This target is an XRE family transcriptional regulator from Campylobacterales, and the chain modelled here may be only one domain of it. Proteins of this family typically bind DNA through a helix-turn-helix.

Target sequence: MNKVELFDSALKYHKLTKKEFAQKSTISYDTVVGWKRNGSVPNFAFVLLKKIVFSQNPRAHQIQLKIEPIRLTDRLKKEIEVAFWGKNYEVSYIIKEVRRGNQTFIKPFFENIFYGDILKILPIKAIENLLPIIEQLFKEETALFWKNVVKMYREGGLNIA

The binder is a 63-residue, three-helix minibinder.

Starting binder: SEDDELLKSVVRRVVRFIASITGRSEEEVEKALKNPEENPDFSFLVSFVLFKYVDLLEARRRR

Predicted structure:
């Protein structure tokens, strides 16, 4: 990923057009469009993009996965059910027991559900509260992943060694 | 340039880390970063790469 690709992807992720960026940054639209053509985005464009994103949404750097109640799509419900295959538990019961710290439910939940989907099901605060149990139940690498996810939300940075 | 190498380093570290812990290829993760609308599960990393890159640029300027 180069600077042009980062600029374009960040605009897409934050749902900004180049025209909107130009208006909000007070840079001419022709200049902004020219960056892709020339293959070079100036560093001040990234600084301005960060400022624009934060002015519209101060929490833009956080992983924002809504939990309860309206974020559980049929796909997510099915994935949870498959993770507990053969147990016939209700999805709401599974989530409740995971949030309570029930290790019997935490182990299959975190092992069998894709991490990106876990972030859509549980609030980051719930994951933070579960970190001591996650450290007990899982390999050091898995526990470090979840600690870094929590840190990313809290401090706006990913500490990768 | 020095700035381009800084960005490449940030992206490589993020992509390698996520690929390692998810069992996905680095190519799949990087493709998701480039196409956030088509790959929503990884697209949040675009925002972290942006913010980390800007923070590093600003920290360097203050030295």
């Amino acid at each position: 990923m180069n600077k042009v690709e980062l600029f374009d992807s960040a605009l897409k992720y934050h749902k900004l057009t180049k025209k909107e960026f130009a208006q909000k940054s007070t840079i001419s639209y022709d200049t902004v469009v020219g960056w892709k053509r020339n293959g070079s985005v100036p560093n001040f464009a990234f600084v301005l993009l960060k400022k624009i994103v934060f002015s519209q949404n101060p929490r833009a750097h956080q992983i924002q996965l809504k939990i309860e109640p309206i974020r559980l799509t049929d796909r997510l419900k099915k994935e949870i059910e498959v993770a507990f295959w053969g147990k016939n538990y209700e999805v709401s019961y599974i989530i409740k027991e995971v949030r309570r710290g029930n290790q019997t439910f935490i182990k299959p939940f975190f092992e069998n559900i894709f991490y990106g989907d876990i972030l859509k099901i549980l609030p980051i605060k719930a994951i933070e509260n579960l970190l001591p149990i996650i450290e007990q139940l899982f390999k050091e690498e898995t526990a470090l992943f979840w600690k870094n996810v929590v840190k990313m939300y809290r401090e706006g940075g990913l500490n990768i060694a | 340039s020095e700035d381009d190498e800084l960005l490449k380093s940030v992206v490589r570290r993020v992509v390698r880390f996520i690929a390692s812990i998810t069992g996905r290829s680095e190519e799949e993760v990087e493709k998701a970063l480039k196409n956030p609308e088509e790959n929503p599960d990884f697209s949040f990393l675009v925002s972290f790469v942006l913010f980390k890159y800007v923070d590093l640029l600003e920290a360097r300027r203050r030295r």

The site joins two kinds of surface. Target helices supply a greasy patch (L6, F46, V47, L49, V53, F54) fringed by lysines K3, K12 and K50. Beside it, target loops offer I63, L65, I67, L158 and I160. M1 sits at the edge, and Y13 and H14 add aromatic, partly polar surface.

Each mutant below is built on the incumbent, the best design so far, and replaces it only if it ranks higher. Every gain, loss and tie reported here, like every structure, is a computed estimate, not a laboratory measurement. Whether any of these designs really binds is unknown.

## Mutant 1: L33P, D41E, F48Y, R60F

How would you classify the predicted effect of L33P, D41E, F48Y and R60F together on binding to the target: increased, decreased or unchanged?

Result: Decreased, by a large margin, so the starting design remains the incumbent. In that design, L33 in helix 2 makes a backbone H-bond to target S9, and D41 in helix 3 forms a salt bridge with target K120. F48 has no steady contact, and R60 only grazes target N43. The mutant yields no pose reliable enough to read new contacts from. Proline tends to disrupt helices, so L33P is a plausible suspect, but the four mutations are not separated.

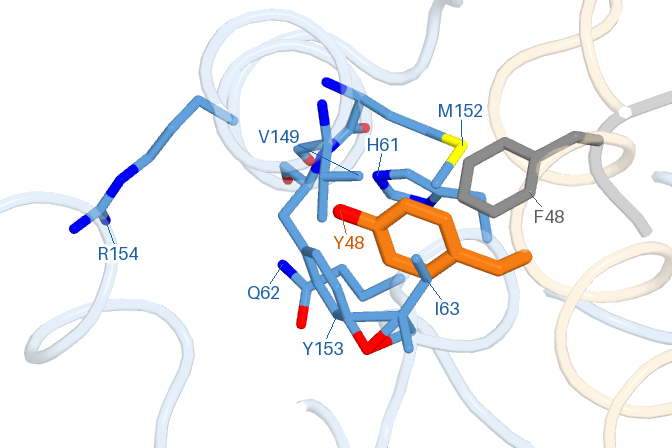
F48Y laid onto the earlier design's pose, with the old side chain gray, the new one orange and target residues including H61, I63, M152 and Y153 in blue. Only one of the repeated predictions is pictured each time, with dashes for its possible hydrogen bonds; the text counts only contacts that most of the models share.

## Mutant 2: F44A, Y53K, L57F

Relative to the incumbent, would F44A, Y53K and L57F be expected to raise or lower binding to the target?

Result: Lower it, most likely, and by a lot. The incumbent stays. All three positions lie in helix 3. Before the change, F44 packs against target Y13, I63 and M152; Y53 H-bonds to target N43 and stacks up against F46; L57 also rests on N43. Again the model settles on no dependable pose. One likely problem is Y53K, which trades an aromatic ring for a charged chain beside greasy F46, though the other two mutations may contribute.

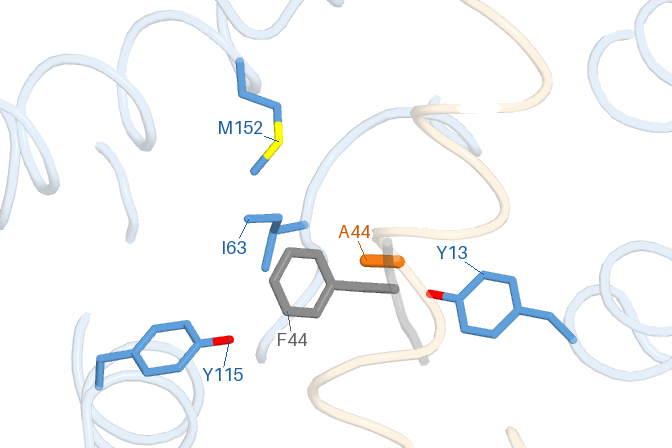
F44A laid onto the earlier design's pose, near target Y13, I63, Y115 and M152.

## Mutant 3: I18V

Does I18V weaken or strengthen predicted binding to the target?

Result: Neither; the prediction holds steady, and the incumbent is kept. I18 sits in helix 1 without a steady target contact. As valine it lightly touches target Y115, while the binder's V14 picks up packing on target L158. Swapping one greasy side chain for a slightly smaller one, at a position that does little here, probably changes too little to matter.

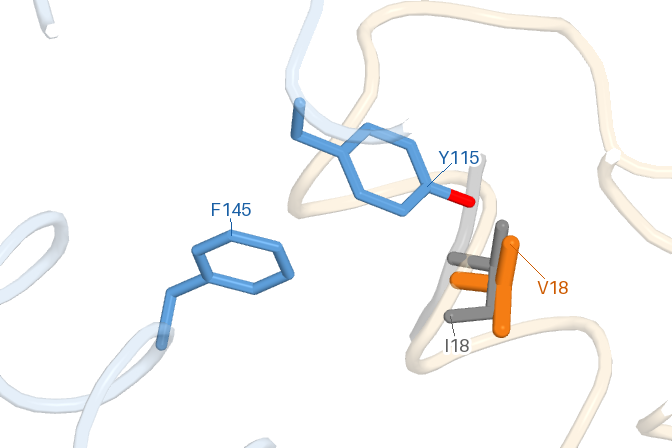
I18V in helix 1, near target Y115 and F145.

## Mutant 4: S43G

Is the S43G mutant predicted to strengthen or weaken binding to the target?

Result: Predicted to strengthen it, plainly, so S43G is carried forward. The contacts do not show why. S43, near the start of helix 3, packs against target Y13; G43 has no side chain and merely grazes it. Elsewhere, the binder's F51 loses its packing on target A60. The mutant ranks higher despite touching less, and the cause may lie outside the listed contacts.

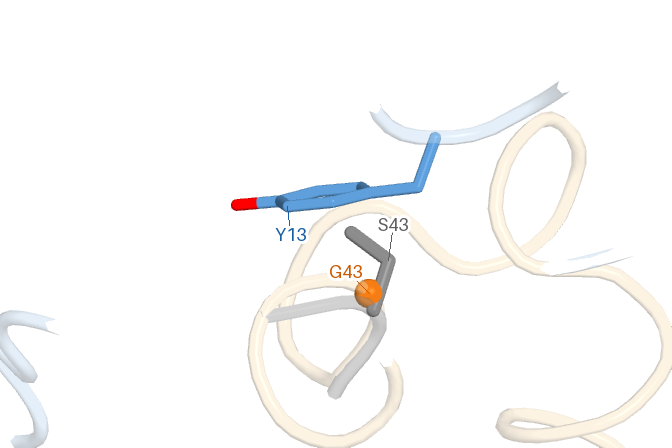
S43G, with the old binder laid onto the new pose, near target Y13.

## Mutant 5: R13W, I21V, P36W, S47M

Are R13W, I21V, P36W and S47M, taken together, harmful or helpful to predicted binding?

Result: Neither, apparently; the incumbent stays. W13 keeps R13's packing on target I160. I21 packs on target L65, I67 and L119, but V21 only brushes L119. In the loop before helix 3, P36 touches target S9 and Y13; W36 keeps both, reaches K12 and adds an H-bond to S9. S47 gives up its H-bond to target H14 and its packing on H61, and M47 packs on Y13 and H14 instead.

The pose also shifts: L33 gains M1 and F51 regains A60, while V11 loses M1, F17 loses F145 and E30 loses its H-bond to M1's backbone. These gains and losses may roughly cancel.

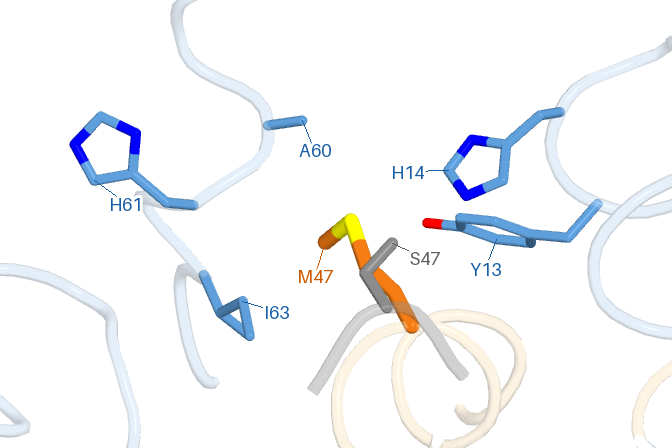
S47M in helix 3, near target Y13, H14, A60, H61 and I63.

## Mutant 6: F17W, P36E, V49E, R60K

Does the mutant carrying F17W, P36E, V49E and R60K retain less predicted affinity for the target than the incumbent?

Result: Yes, it retains far less, and the incumbent is unchanged. In the incumbent, F17 in helix 1 packs against target F145, V149, M152 and L158. P36 touches target S9 and Y13, V49 in helix 3 sits on L6, and R60 grazes N43. No trustworthy pose emerges for the mutant. V49E would set a negative charge against greasy L6, a likely liability, but the set cannot prove it.

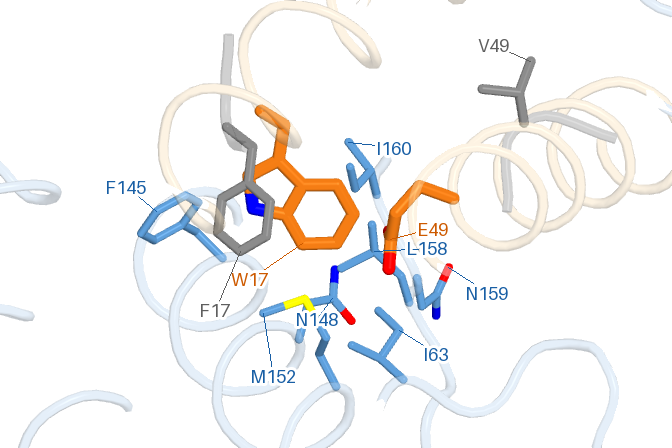
F17W and V49E laid onto the earlier design's pose, near target I63, F145, M152, L158 and I160.

## Mutant 7: E30W, G43L, V54A

How would you classify the predicted effect of E30W, G43L and V54A on binding to the target: increased, decreased or unchanged?

Result: Unchanged, so nothing is carried forward. E30 in helix 2 H-bonds to the backbone of target M1; W30 finds no steady contact. L43 packs on target Y13, which G43 only grazes. V54 in helix 3 covers target F46, V47 and K50, but A54, with its shorter side chain, keeps only K50.

In a shifted pose, L33 gains target M1, and F42 and F44 both gain I67. L7 loses L6, V11 loses M1 and F17 loses F145. The trade looks roughly even.

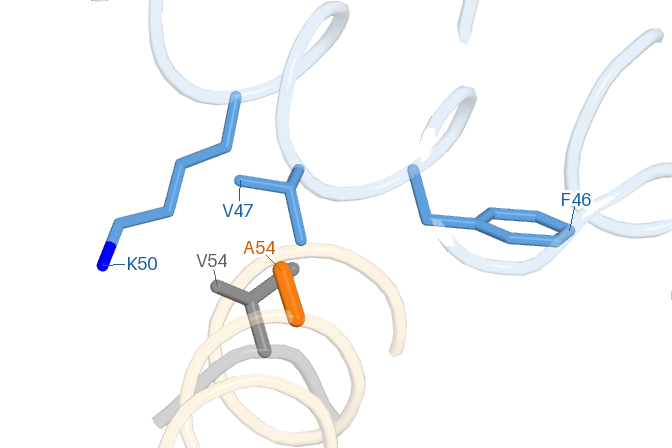
V54A in helix 3, near target F46, V47 and K50.

## Mutant 8: D4E, F44P, V46L

Relative to the incumbent, would D4E, F44P and V46L be expected to raise or lower binding to the target?

Result: Raise it, most likely, and by a large margin. All three mutations are carried forward. D4 in helix 1 grazes target K3, and E4 packs on it. V46 in helix 3 touches target S9 and A10; L46 keeps both and adds M1. F44 gives up its packing on target I63 and L65, and P44 makes only light contact with Y13, A60, H61, Q62 and I63.

V14 gains L158, while F17 loses F145, V49 loses L6 and L33 loses its backbone H-bond to S9. The longer side chains at 4 and 46 reach more of the target, which may help, but no mutant isolates any of the three.

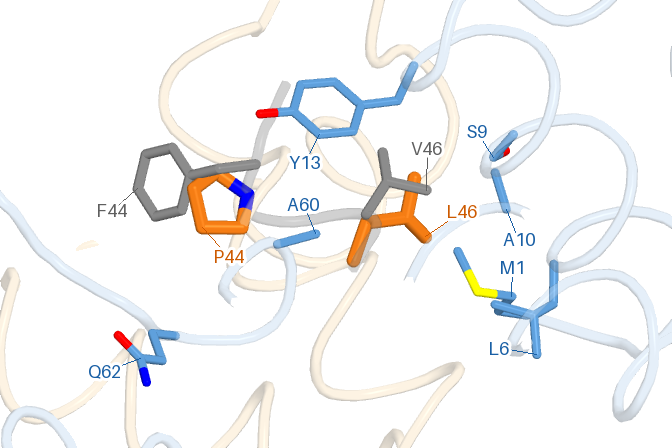
V46L and F44P in helix 3, near target M1, L6, S9, A10, Y13, A60 and Q62.

## Mutant 9: E37D, L50F, Y53F, V54T

Do E37D, L50F, Y53F and V54T together weaken or strengthen predicted binding to the target?

Result: They strengthen it, plainly, and all four are carried forward. In the loop, E37 packs on target K12, and D37 forms a salt bridge with it. L50 covers target F46 and L49; F50 covers those plus L6, A10 and K50. Y53 touches only F46, whereas F53 also reaches K3 and L6. T54 keeps all of V54's contacts.

D3 gains K3, T22 gains I67 and P44 gains Y13. E30 loses its H-bond to M1's backbone, and K34 loses its packing and salt bridge with target E5. Broader aromatic cover of the greasy patch is a reasonable explanation, though the credit is shared.

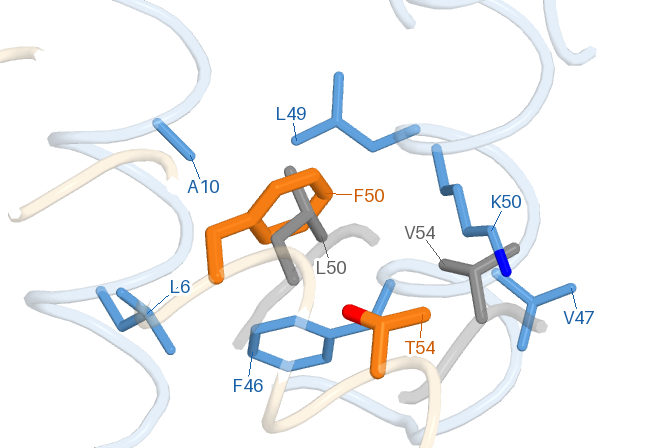
L50F and V54T in helix 3, near target L6, A10, F46, V47, L49 and K50.

## Mutant 10: S20A, R24K, L45A, L46V

Is the mutant with S20A, R24K, L45A and L46V predicted to strengthen or weaken binding to the target?

Result: Predicted to weaken it, plainly; the incumbent stays. V46 keeps target S9 but drops the M1 contact that L46 makes. L45 lightly touches target L65, I67 and L158, and A45 only L65. R24, in the loop after helix 1, packs on target I70, but K24 has no steady contact. S20's slight touch on K120 becomes one on Y115.

D3 also loses K3, F42 loses I67, and T22 loses its backbone-to-backbone H-bond with I70. Shorter greasy side chains at 45 and 46 probably leave less contact, but the four changes are tested only together.

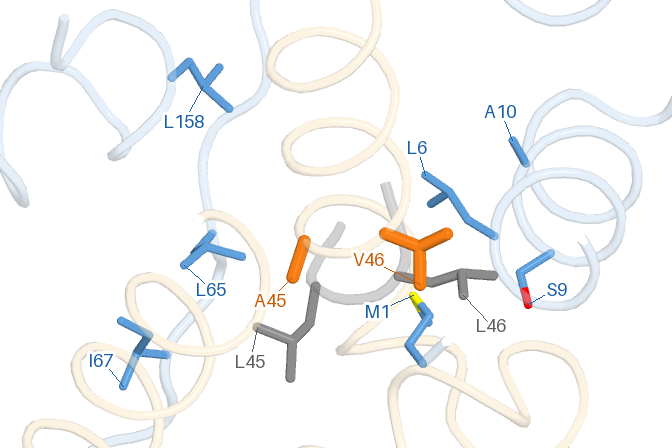
L46V and L45A in helix 3, near target M1, L6, S9, A10, L65, I67 and L158.

## Mutant 11: L7E, R13S, V14T, D37K

Are L7E, R13S, V14T and D37K together harmful or helpful to predicted binding?

Result: Harmful, apparently, and severely. The incumbent stays. Its L7 packs on target N2, K3 and L6, its R13 and V14 both lean on I160, and its D37 pairs with K12. The mutant has no pose firm enough to interpret. D37K would set one positive charge against another at target K12, a likely source of repulsion, though it is not the only candidate.

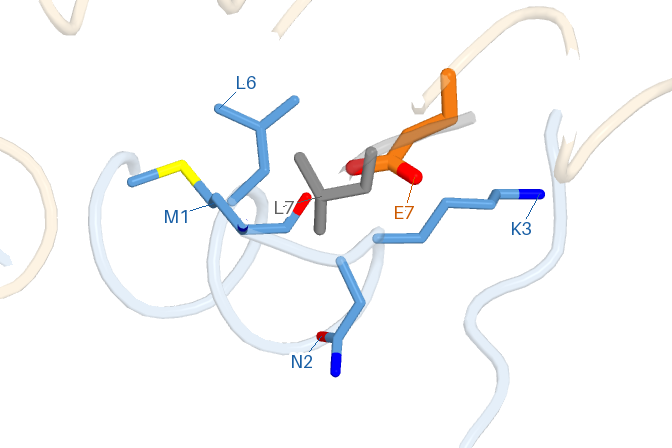
L7E in helix 1, near target M1, N2, K3 and L6.

## Mutant 12: L7I, R13I, F51Y

Does the mutant with L7I, R13I and F51Y retain less predicted affinity for the target than the incumbent?

Result: Yes, it retains plainly less, so the incumbent holds. I7 swaps target N2 for M1 while keeping K3 and L6, and I13 still packs on I160. F51 in helix 3 packs on target H14, K50, V53, F54, A60 and H61. Y51 keeps F54, A60 and H61, adds I63, and H-bonds to H14 and to A60's backbone, but its packing on K50 and V53 is gone.

L45 gains L65, while V11 and K34 both lose M1. The new H-bonds apparently do not make up for the lost packing.

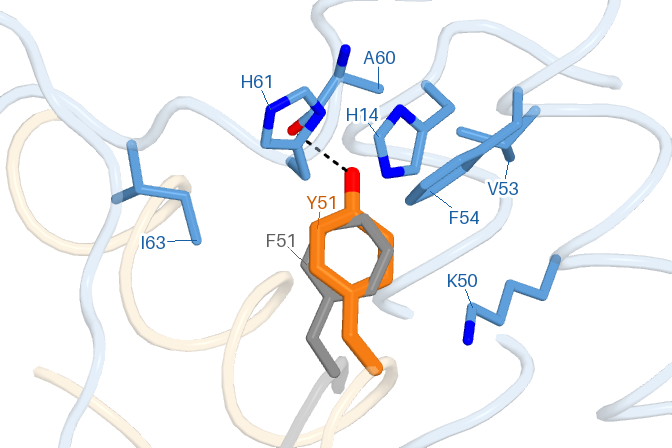
F51Y in helix 3, near target H14, K50, V53, F54, A60, H61 and I63.

## Mutant 13: L33I, F48L, K52T

How would you classify the predicted effect of L33I, F48L and K52T on binding to the target: increased, decreased or unchanged?

Result: Decreased, by a large margin; the incumbent stays. I33 still packs on target M1. F48 packs on target I63 and L158, but L48 moves to M152. K52, without a steady contact before, becomes a threonine that packs on F145 and H-bonds to N148.

The pose shifts. R13 leaves I160 to pack on Y115 and E141, with an H-bond to Y115, while F17 loses L158 and T22 loses I67. Losing the aromatic ring at 48 may loosen the grip on the target's loops, but K52T could matter too.

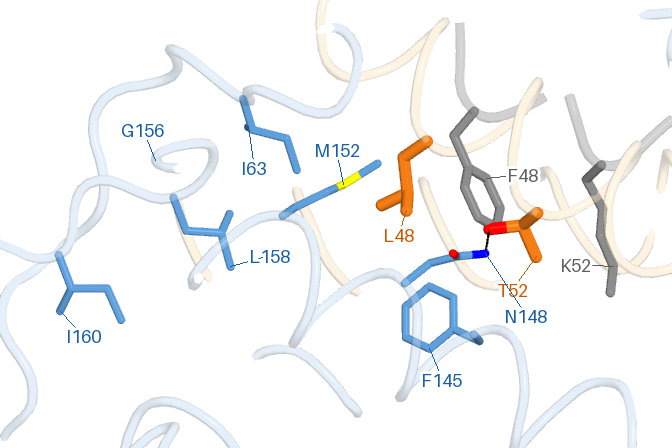
F48L and K52T in helix 3, near target I63, F145, N148, M152, G156, L158 and I160.

## Mutant 14: I21L, R24D, L33T, R60H

Relative to the incumbent, would I21L, R24D, L33T and R60H be expected to raise or lower binding to the target?

Result: Lower it, most likely, and by a lot. The incumbent is kept. Some contacts look better: L21 packs on target L119, V149 and M152 where I21 only grazes its neighbors, D24 forms a salt bridge with K120, and L57 gains F46. Against that, R24's packing on I70 is gone, T33 barely meets M1, and R60's faint touch on N43 disappears.

T22 loses both I67 and its backbone H-bond with I70, and K34 loses M1. Threonine is smaller and more polar than leucine, a poorer match for M1, but that is only one possible cause.

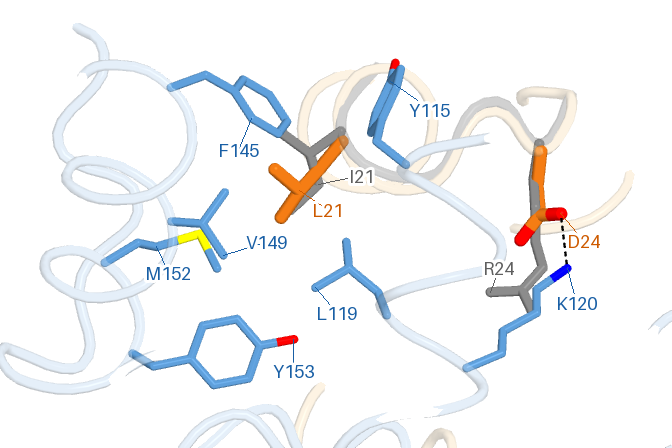
I21L and R24D, with the old binder laid onto the new pose, near target Y115, L119, K120, F145, V149, M152 and Y153.

## Mutant 15: I21L, R24L, L45E, F53I

Do I21L, R24L, L45E and F53I together weaken or strengthen predicted binding to the target?

Result: They weaken it, by a large margin, and the incumbent stays. There, I21 grazes target P69, L119, K120 and Y153, R24 packs on I70, L45 lightly touches L65, I67 and L158, and F53 packs on K3, L6 and F46. The mutant gives no dependable pose. L45E would bring a charge to a greasy stretch of the target, which is probably unfavorable, while F53I also removes an aromatic ring.

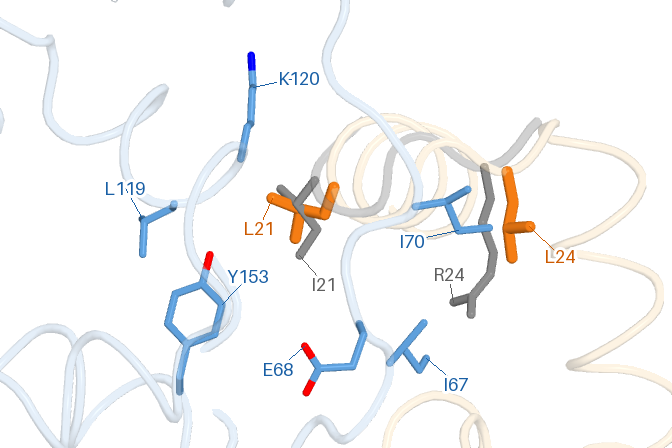
I21L and R24L laid onto the earlier design's pose, near target I67, E68, I70, L119, K120 and Y153.

## Mutant 16: F48Y

Is the F48Y mutant, tested alone, predicted to strengthen or weaken binding to the target?

Result: Neither; predicted binding stays about the same, and the incumbent remains. Y48 keeps F48's packing on target I63 and L158, adds N159 and I160, and H-bonds to I160's backbone. S20 gains an H-bond to Y115 and D41 gains packing on K66, while R13 loses I160. Tyrosine preserves the aromatic ring, which may be why nothing is lost, yet the extra contacts bring no predicted gain.

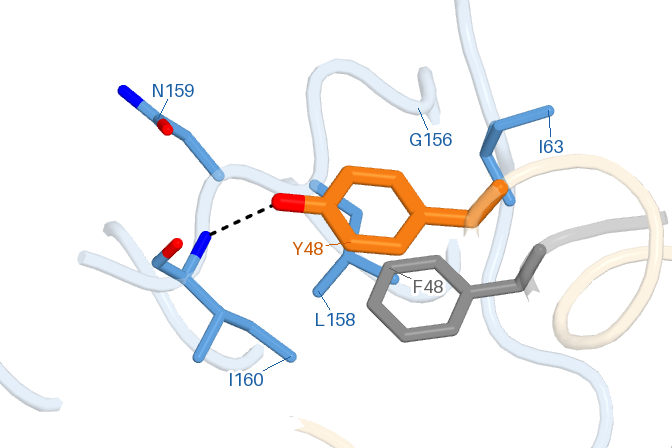
F48Y in helix 3, near target I63, G156, L158, N159 and I160.

## Mutant 17: L33I

Is L33I on its own harmful or helpful to predicted binding?

Result: Neither, apparently, so the incumbent stays. L33's packing on target M1 thins to a light touch, and T22 loses its backbone H-bond with I70. Isoleucine is as greasy as leucine and similar in size, which probably explains the tolerance. It also makes L33I alone an unlikely cause of mutant 13's steep drop.

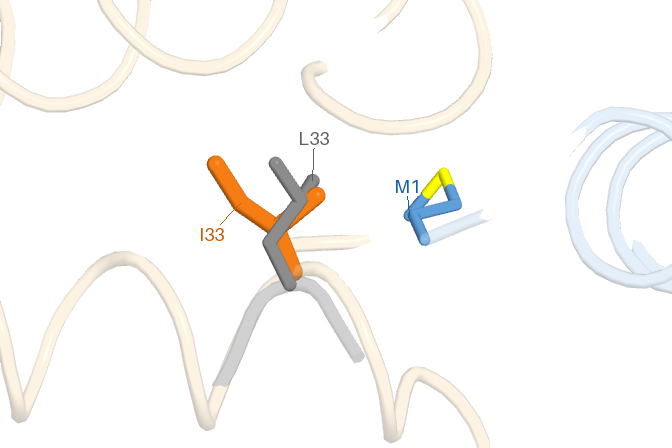
L33I in helix 2, with the old binder laid onto the new pose, near target M1.

## Mutant 18: V49F

Does the V49F mutant retain less predicted affinity for the target than the incumbent?

Result: Yes, it retains far less, and here a single mutation is responsible. V49 packs on target L6, but F49 only grazes it. F50 also loses L6, F17 loses L158 and D37 loses its salt bridge with K12. E30 regains its H-bond to M1's backbone, and K34 regains its packing and salt bridge with E5, without rescuing the prediction. Phenylalanine is probably too bulky for this spot.

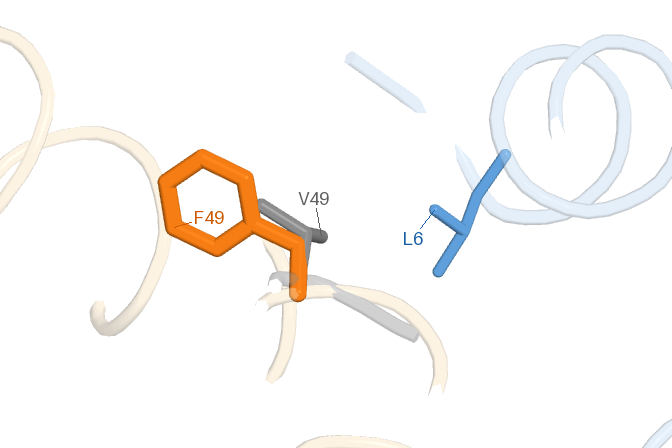
V49F in helix 3, with the old binder laid onto the new pose, near target L6.

## The final design

The best design is mutant 9, which carries D4E, E37D, S43G, F44P, V46L, L50F, Y53F and V54T. It is predicted to bind far better than the starting binder.

Final binder: SEDEELLKSVVRRVVRFIASITGRSEEEVEKALKNPDENPDFGPLLSFVFFKFTDLLEARRRR

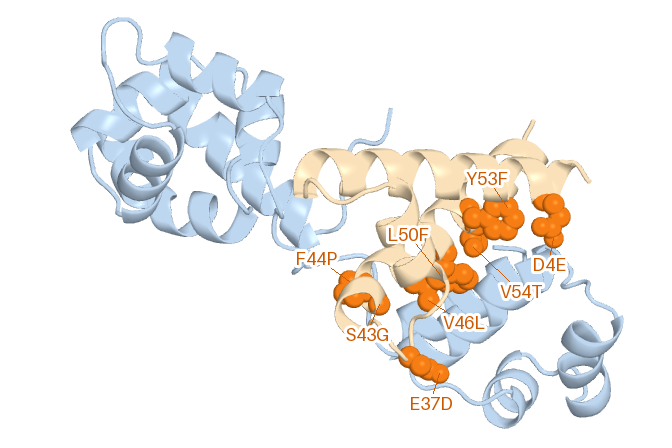
The whole final complex, with the target pale blue, the binder pale orange and the side chains that differ from the start shown as orange spheres.

## What this target wants from a binder

The predictions favor a helix 3 that lays broad, greasy side chains over the target's helical patch. Phenylalanines at 50 and 53 cover L6 and F46, and phenylalanine at 51 reaches V53, F54 and A60. Leucine at 46 adds M1. These choices rest on grouped mutations, so their separate worth is unsettled.

Size matters as much as greasiness. Position 49, against L6, favors valine: phenylalanine alone is strongly disfavored, and glutamate falls in a group that fails. Position 48, facing I63 and L158, accepts phenylalanine or tyrosine, while leucine appears only in a losing set. Position 33, near M1, tolerates leucine or isoleucine; proline and threonine both come in losing groups. Glycine at 43 is favored on its own, for reasons the contacts leave open.

The target's lysines call for acids at the rim. In the final model, D3 pairs with K3, D37 with K12, and D55 and E58 with K50, though the last two are never varied. The predictions advise against a lysine facing K12, or charge against L6 or the L65 and I67 stretch, with the caution that those mutations are tested only in company. Extra H-bonds and salt bridges are no guarantee either: several mutants gain them and still rank no better, or worse.